# Replacements in a nanobody against a DUF5333 protein

The target is a DUF5333 domain-containing protein from Paracoccaceae.

Target sequence: MKTLKTALAATALALATPATAQEVSQDEVNATLGADPQLWAGLFQLAMAWDIDNNCDSIEPRRIAATSYIFGLYNQARAYGYSRRQIRAFQTADSTEARLRDEVGAYYEANGVVEGNAETYCALGRAEMAAGSPAGQLMRTR

Starting nanobody, numbered sequentially rather than by an antibody scheme: QVQLVETGGGLVQPGGSLRLSCTASGFIFFLHDMTWYRQAPGKQRELVAVISGFLGLTNYTDSVRGRFTISRDNTKNMVYLQMNSLKPEDTAVYYCNVEGSDSWGQGTQVTVSS

The predicted pose of the binder on its target:
């Protein structure tokens, strides 16, 4: 049973890589990239770090680390065989931003962030840095 | 709500240079393509340049290609337009925008005249 699945997977992989990139709808690209747990977790960390910087004057992004992190996420998306245009369309999709806003918002609620209260954003940013989380590694004290 | 503030316009002679800046807020900036448009008196607003969110991929309308450079700084939520070799035909109000949103700034006037 395992050997038959392996042979079918190898055959499907060989046929799918170049043709899948040309024939796959943008909806399918978005669903695939949005379901990738490492890629999505990376977008979440970036969105939270960016939003904390915008709402907390004492925290700023680590520009080199953030650039490297973004490039790593792009390479993860490229590993699916998708074109630059397909990946760009995923990143700019309204559904991508809405989901990030909802998930970051839920995280804020769980961690005591209150809209309009800059100190609560700063406190979370310091906690992420102290924990060494991926978002925390993208930030520094200004 | 989306807010866009354009600065850096002015009066220059033909062949001169200007650098426009756009400060953006109200959306997740690094996710989105940013555009520069321009509108000359009595004309429709026309696309000038586009820069994508993550990788900064650029494209330009033919009349500015090789003379204008769009760039962005995702850490400052800013978009720039470096305009070199300016011509009288570049005279317009310049606007930045996010992916064709209905929110517009006041723009910045660029005048190329001897």
């Amino acid at each position: 049973m395992k050997t038959l699945k392996t042979a079918l997977a190898a055959t499907a992989l060989a046929l799918a890589t170049p043709a899948t990139a040309q024939e796959v709808s943008q909806d399918e690209v978005n669903a695939t990239l949005g379901a990738d747990p490492q890629l999505w977790a990376g977008l979440f960390q970036l969105a939270m770090a960016w939003d904390i910087d915008n709402n907390c004057d004492s925290i700023e992004p680590r520009r080199i680390a953030a650039t490297s992190y973004i490039f790593g996420l792009y390479n993860q998306a490229r590993a699916y065989g998708y074109s630059r245009r397909q990946i760009r369309a995923f990143q700019t999709a309204d559904s991508t931003e809405a989901r990030l806003r909802d998930e970051v918002g839920a995280y804020y609620e769980a961690n005591g962030v209150v809209e309009g209260n800059a100190e609560t954003y700063c406190a979370l940013g310091r906690a992420e840095m102290a924990a060494g989380s991926p978002a925390g590694q993208l930030m520094r004290t200004r | 709500q989306v807010q866009l503030v354009e600065t850096g316009g002015g009066l220059v002679q033909p062949g001169g240079s200007l650098r426009l800046s756009c400060t953006a807020s109200g959306f997740i900036f690094f996710l989105h393509d940013m555009t520069w448009y321009r509108q000359a008196p009595g004309k429709q607003r026309e696309l000038v340049a586009v820069i994508s969110g993550f990788l900064g991929l650029t494209n330009y309308t033919d009349s500015v290609r090789g003379r204008f450079t769009i760039s962005r700084d995702n850490t400052k939520n800013m978009v720039y337009l470096q305009m070199n070799s300016l011509k009288p035909e570049d005279t317009a109000v310049y606007y930045c925008n996010v992916e064709g949103s209905d929110s517009w700034g006041q723009g910045t006037q660029v005048t190329v005249s001897s």

Every structure and outcome here is a computed view of the interface, not a laboratory measurement.

## Trial 1: p.Ile28Asn and p.Phe54Pro

Q: Do the binder replacements p.Ile28Asn in CDR1 and p.Phe54Pro in CDR2 push predicted affinity up or down?

A: Down, so the starting design remains the baseline, the best so far. Losing hydrophobic surface may matter, but neither design has a reliable pose, and neither replacement can be blamed alone.

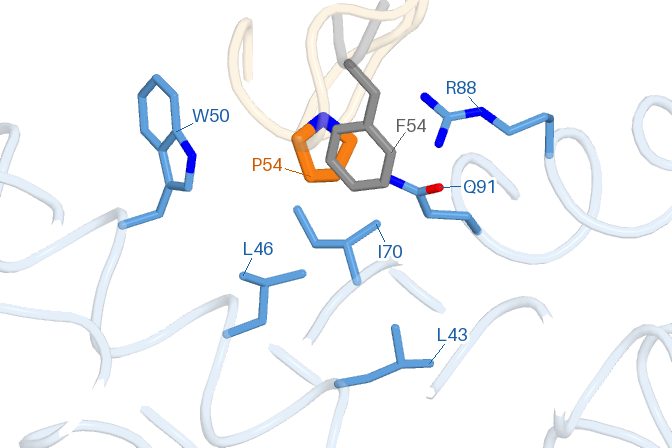
Binder p.Phe54Pro, with the old side chain gray, the new one orange, and target residues including Leu43, Ile70 and Gln91 blue. Only one of the repeated predictions is pictured each time, with dashes for its possible hydrogen bonds; the text follows the consensus of the predictions, so the two can differ.

## Trial 2: p.Ile28Tyr

Q: True or false: p.Ile28Tyr in CDR1 boosts predicted affinity?

A: False; it stays about level, and the baseline is kept. Contacts are uncertain, though tyrosine's ring may substitute for isoleucine's nonpolar bulk.

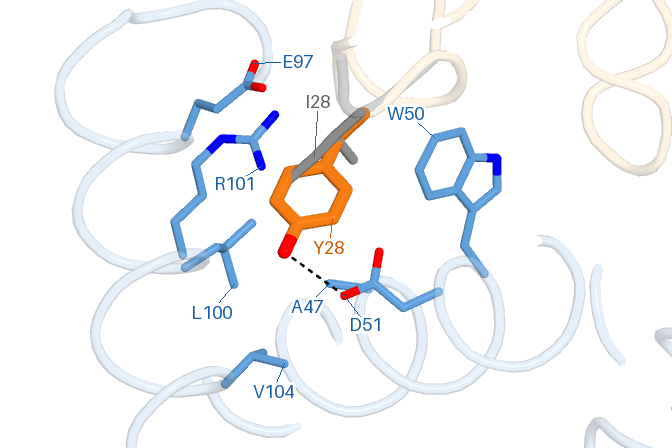
Binder p.Ile28Tyr with target Trp50, Glu97 and Leu100.

## Trial 3: p.Leu55Ile

Q: Does p.Leu55Ile in CDR2 reduce the binder's modelled hold on the target?

A: No, the hold is essentially unaffected, plausibly because these isomers share size and hydrophobicity. The pose remains unreliable, and Leu55 stays.

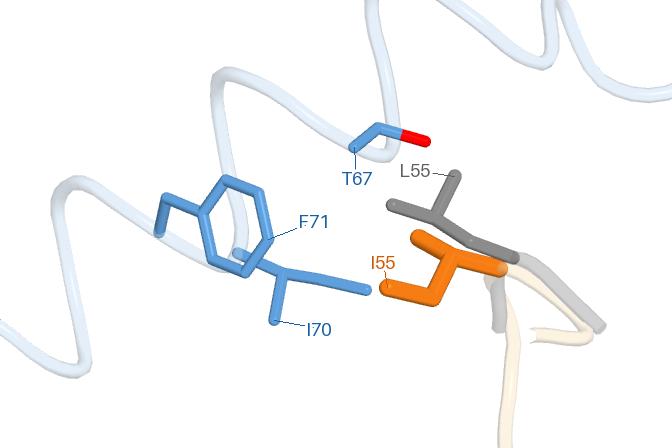
Binder p.Leu55Ile with target Thr67, Ile70 and Phe71, the old binder overlaid on the new pose.

## Trial 4: p.Ile28Arg

Q: Is the effect of p.Ile28Arg in CDR1 on computed affinity enhancing, neutral or detrimental?

A: Detrimental, so it is dropped. A charge may suit this position poorly, although no dependable contacts confirm that.

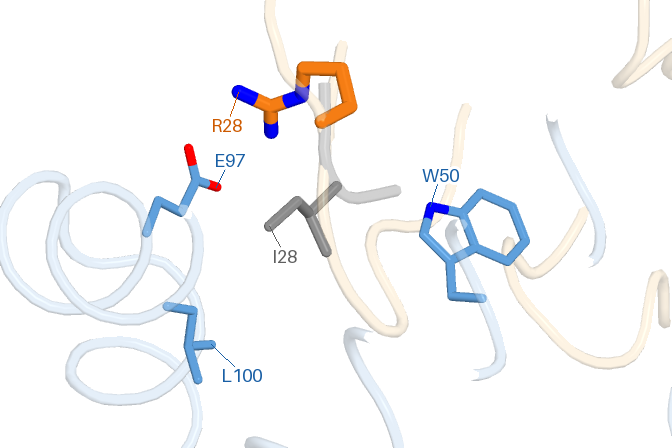
Binder p.Ile28Arg with target Trp50, Glu97 and Leu100.

## Trial 5: p.Phe27Glu and p.His32Ser

Q: Following p.Phe27Glu and p.His32Ser in CDR1, how does predicted binding compare with the baseline?

A: It is worse, and both are discarded. The loop trades its rings at these positions for an acid and a small hydroxyl group, but the uncertain pose offers no explanation.

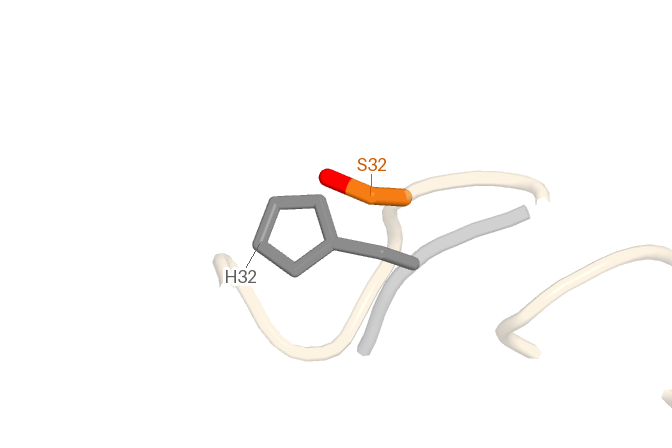
Binder p.His32Ser, the old binder overlaid on the new pose, with no target residue near enough to draw.

## Trial 6: p.Ile28Met and p.Phe54Asn

Q: Do p.Ile28Met in CDR1 and p.Phe54Asn in CDR2 move expected affinity up or down?

A: Down, and neither is kept. Methionine's flexibility or asparagine's polarity could be responsible; there is no trustworthy structure to consult.

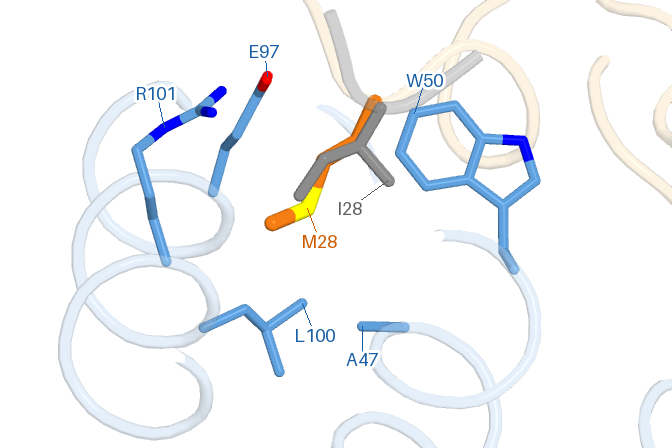
Binder p.Ile28Met with target Trp50, Leu100 and Arg101.

## Trial 7: p.Ile28His

Q: True or false: p.Ile28His in CDR1 raises computed affinity?

A: False; it falls, and Ile28 stays. Contacts remain unresolved, but since tyrosine is tolerated, histidine's smaller, more polar ring may offer too little hydrophobic surface.

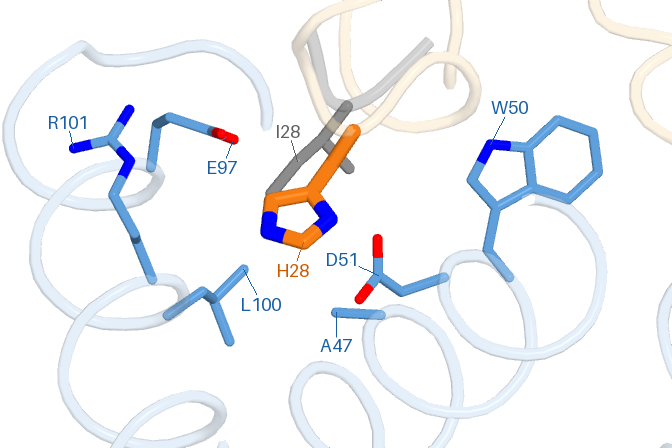
Binder p.Ile28His with target Trp50, Asp51 and Glu97.

## Trial 8: p.Phe27Leu and p.Leu55Ile

Q: Do p.Phe27Leu in CDR1 and p.Leu55Ile in CDR2 loosen the predicted hold?

A: No, it is much the same, and the baseline stands. Both preserve hydrophobic character, which may suffice, though the binder's placement is still doubtful.

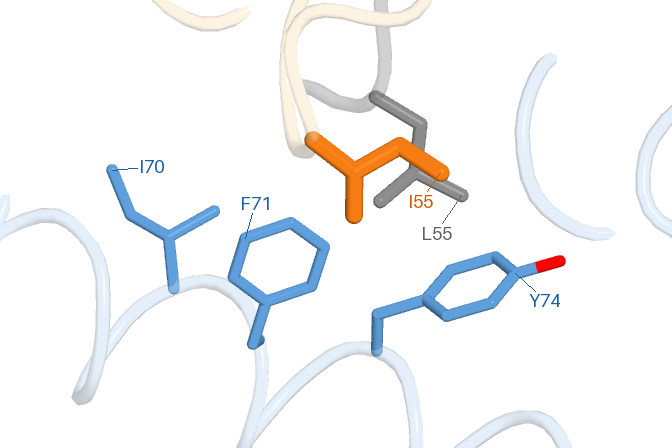
Binder p.Leu55Ile with target Ile70, Phe71 and Tyr74.

## Trial 9: p.Phe29Tyr

Q: For modelled affinity, is p.Phe29Tyr in CDR1 enhancing, neutral or detrimental?

A: Detrimental, so Phe29 remains. The added hydroxyl might be costly to bury, a tentative reading without a settled pose.

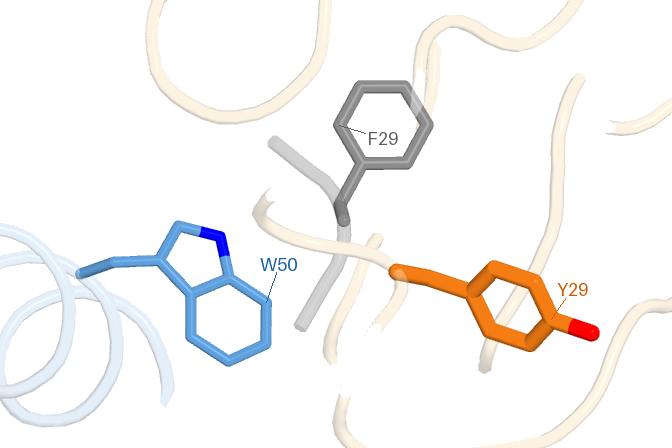
Binder p.Phe29Tyr with target Trp50.

## Trial 10: p.Phe27Tyr

Q: After p.Phe27Tyr in CDR1, how does the binder compare with the baseline?

A: It is predicted to bind worse and is set aside. Position 27 may prefer wholly nonpolar side chains, but no reliable contacts show why.

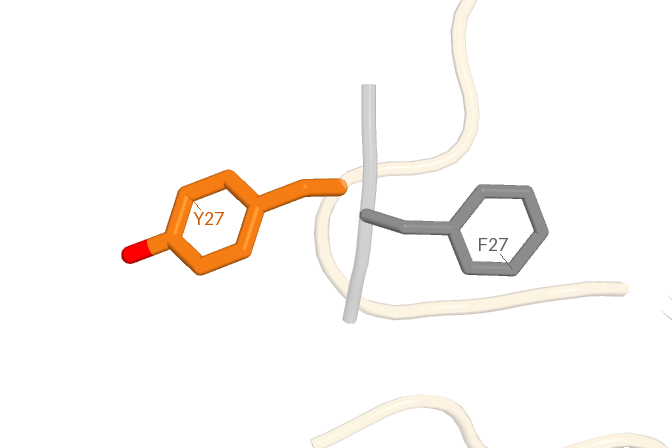
Binder p.Phe27Tyr, the old binder overlaid on the new pose, with no target residue within drawing range.

## Trial 11: p.Ile28Thr

Q: Is p.Ile28Thr in CDR1 likely to hurt the modelled interaction?

A: Yes, and Ile28 is retained. Threonine is branched like isoleucine but smaller and more polar, suggesting that branching alone is insufficient. The pose is again uncertain.

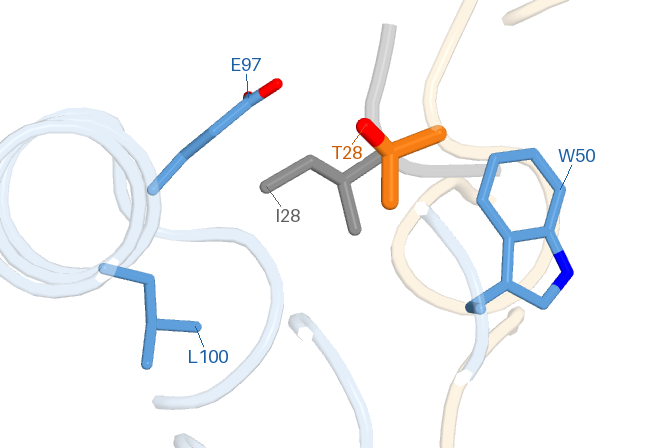
Binder p.Ile28Thr with target Trp50, Glu97 and Leu100.

## Trial 12: p.His32Lys

Q: Does p.His32Lys in CDR1 push predicted affinity up or down?

A: Up, and this becomes the baseline. With His32 no contacts can be trusted; now a credible pose emerges. Binder Lys32 forms salt bridges with target Asp94 and Glu97, hydrogen-bonds to the backbone of target Thr92, and rests against Thr92 and Glu97. Longer than histidine and more consistently positive, lysine probably suits this acidic patch better.

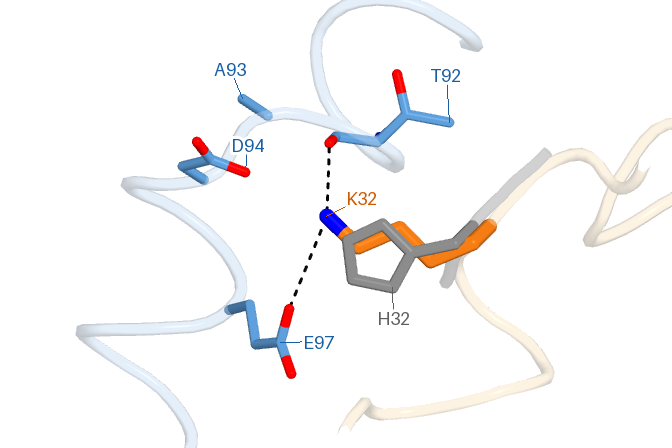
Binder p.His32Lys with target Thr92, Asp94 and Glu97.

## Trial 13: p.Phe29Val and p.Leu55Phe

Q: True or false: p.Phe29Val in CDR1 with p.Leu55Phe in CDR2 boosts expected affinity?

A: False; it drops sharply, and both are discarded. In the baseline, binder Phe29 lies against target Trp50, and binder Leu55 against target Phe71 and Tyr74. The variant cannot be placed reliably. Valine may leave a gap, or phenylalanine may crowd its neighbours; the effects are not separated.

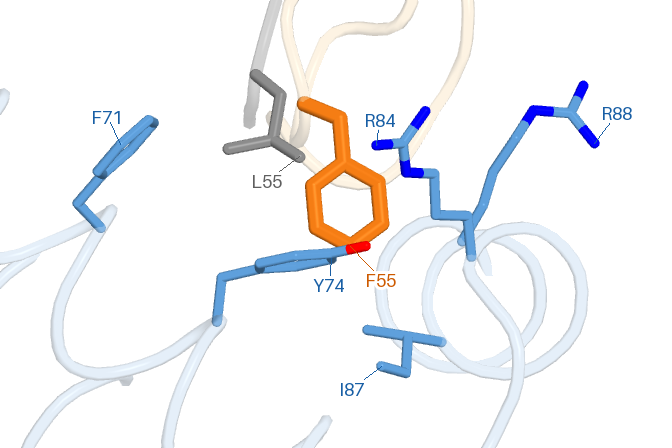
Binder p.Leu55Phe with target Phe71, Tyr74 and Arg84, the variant overlaid on the earlier pose.

## Trial 14: p.Leu55Tyr

Q: Does p.Leu55Tyr in CDR2 reduce the computed hold?

A: Yes, so Leu55 stays. Its packing against target Phe71 and Tyr74 gives way to an uncertain pose. A large, rigid ring may fit this aromatic surface less well than a compact aliphatic side chain.

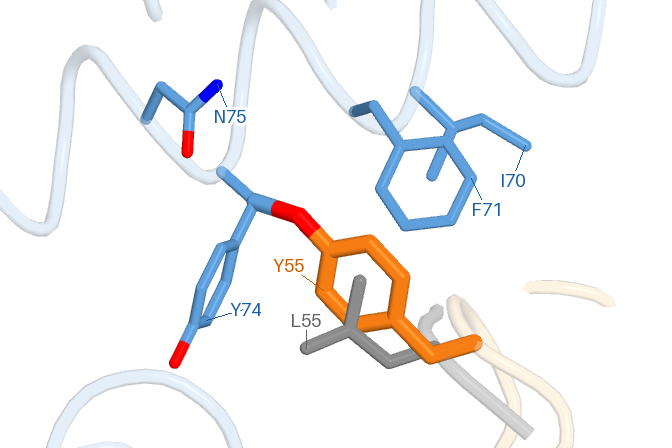
Binder p.Leu55Tyr with target Phe71, Tyr74 and Asn75.

## Trial 15: p.Ser52Glu and p.Phe54Leu

Q: Are p.Ser52Glu and p.Phe54Leu together in CDR2 enhancing, neutral or detrimental for predicted affinity?

A: Strongly enhancing, and both join Lys32 in the baseline. Binder Ser52 has no consistent target contact, whereas Glu52 forms salt bridges with target Arg84 and Arg88 and leans on Arg88. Binder Leu54 keeps phenylalanine's packing against target Ile70 and Gln91 but loses Leu43.

Elsewhere, the backbones of binder Gly53 and Asn74 gain hydrogen bonds to target Gln91 and Trp50, respectively, while binder Asp33 stops packing against target Arg88. Charge pairing is a plausible cause, but the smaller leucine may also help the loop settle, so neither replacement earns sole credit.

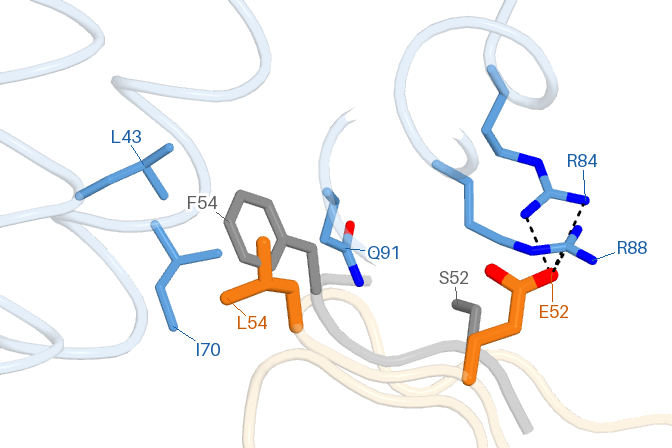
Binder p.Ser52Glu and p.Phe54Leu with target Ile70, Arg84, Arg88 and Gln91.

## Trial 16: p.Gly53Tyr

Q: Following p.Gly53Tyr in CDR2, how does modelled binding compare with the baseline?

A: It is far worse, and Gly53 remains. Glycine's backbone hydrogen-bonds to target Gln91; tyrosine also bonds to Gln91 and packs against it, but the binder shifts. Binder Leu54 gains contact with target Phe71, and binder Glu99 a salt bridge with target Arg88. However, binder Phe29 leaves target Trp50, and binder Lys32 loses its hydrogen bond to target Thr92 and salt bridge with Asp94. Making room for the ring apparently disrupts CDR1's contacts.

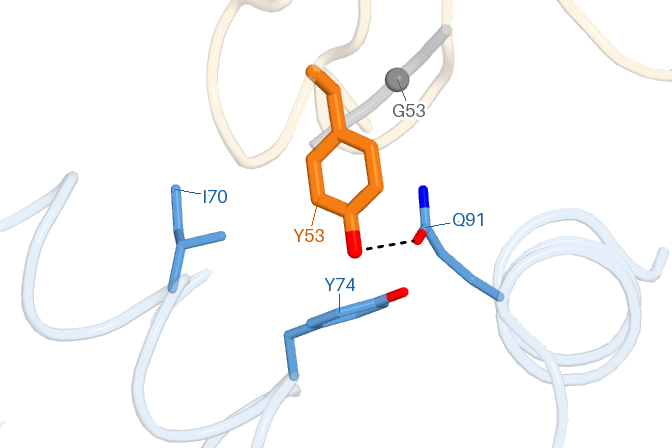
Binder p.Gly53Tyr with target Ile70, Tyr74 and Gln91.

## Trial 17: p.Leu55Trp

Q: Is p.Leu55Trp in CDR2 likely to hurt the predicted interaction?

A: Yes, and it is dropped. Tryptophan retains leucine's contacts with target Phe71 and Tyr74, reaches target Ile70 and Arg88, and hydrogen-bonds to Gln91. These gains do not explain the decline, though its bulk may carry a cost.

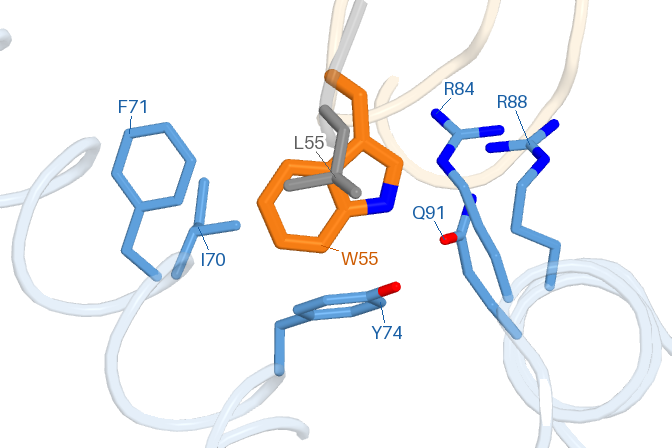
Binder p.Leu55Trp with target Phe71, Tyr74, Arg88 and Gln91.

## Trial 18: p.Glu99Tyr

Q: Does p.Glu99Tyr in CDR3 send computed affinity up or down?

A: Neither, it seems, so the baseline stands. Binder Glu99 only grazes target Thr92, and Tyr99 finds no lasting partner, suggesting a peripheral position. Binder Leu31 gains packing against target Glu97 without evident benefit.

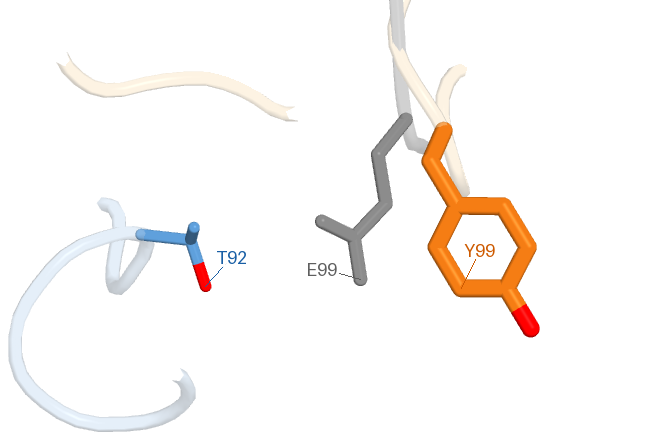
Binder p.Glu99Tyr with target Thr92.

## The resulting design

The best design carries p.His32Lys, p.Ser52Glu and p.Phe54Leu. It is predicted to bind far better than the start, with moderate confidence in its interface.

Final sequence: QVQLVETGGGLVQPGGSLRLSCTASGFIFFLKDMTWYRQAPGKQRELVAVIEGLLGLTNYTDSVRGRFTISRDNTKNMVYLQMNSLKPEDTAVYYCNVEGSDSWGQGTQVTVSS

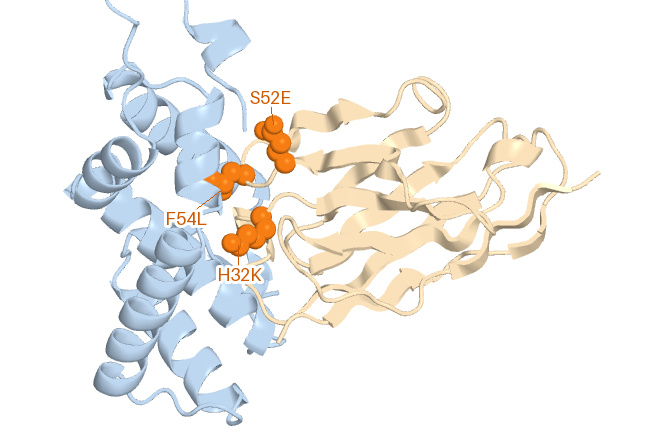
The whole final complex, with the target pale blue, the binder pale orange and the changed side chains as orange spheres.

## What this target wants

The predictions favor complementary charges alongside hydrophobic packing. Binder position 32 suits a long, positive side chain facing target Asp94 and Glu97. Acids suit the basic patch, where binder Glu52 pairs with target Arg84 and Arg88, and binder Asp33 with Arg88.

Nonpolar binder Ile28, Phe29 and Phe30 gather around target Trp50, while binder Leu54 and Leu55 cover the target helix bearing Ile70, Phe71 and Tyr74. The backbones of binder Leu31 and Gly53 hydrogen-bond to target Gln91. Polar framework residues, untested here, also participate: binder Asp73 and Thr75 engage target Arg63, and binder Asn74 and Asn77 engage target Trp50.

The predictions favor keeping glycine at binder position 53 and a compact aliphatic residue at 55. They argue against arginine, histidine or threonine at 28, tyrosine at 27 or 29, and bulky rings at 53 or 55, even when those rings add contacts.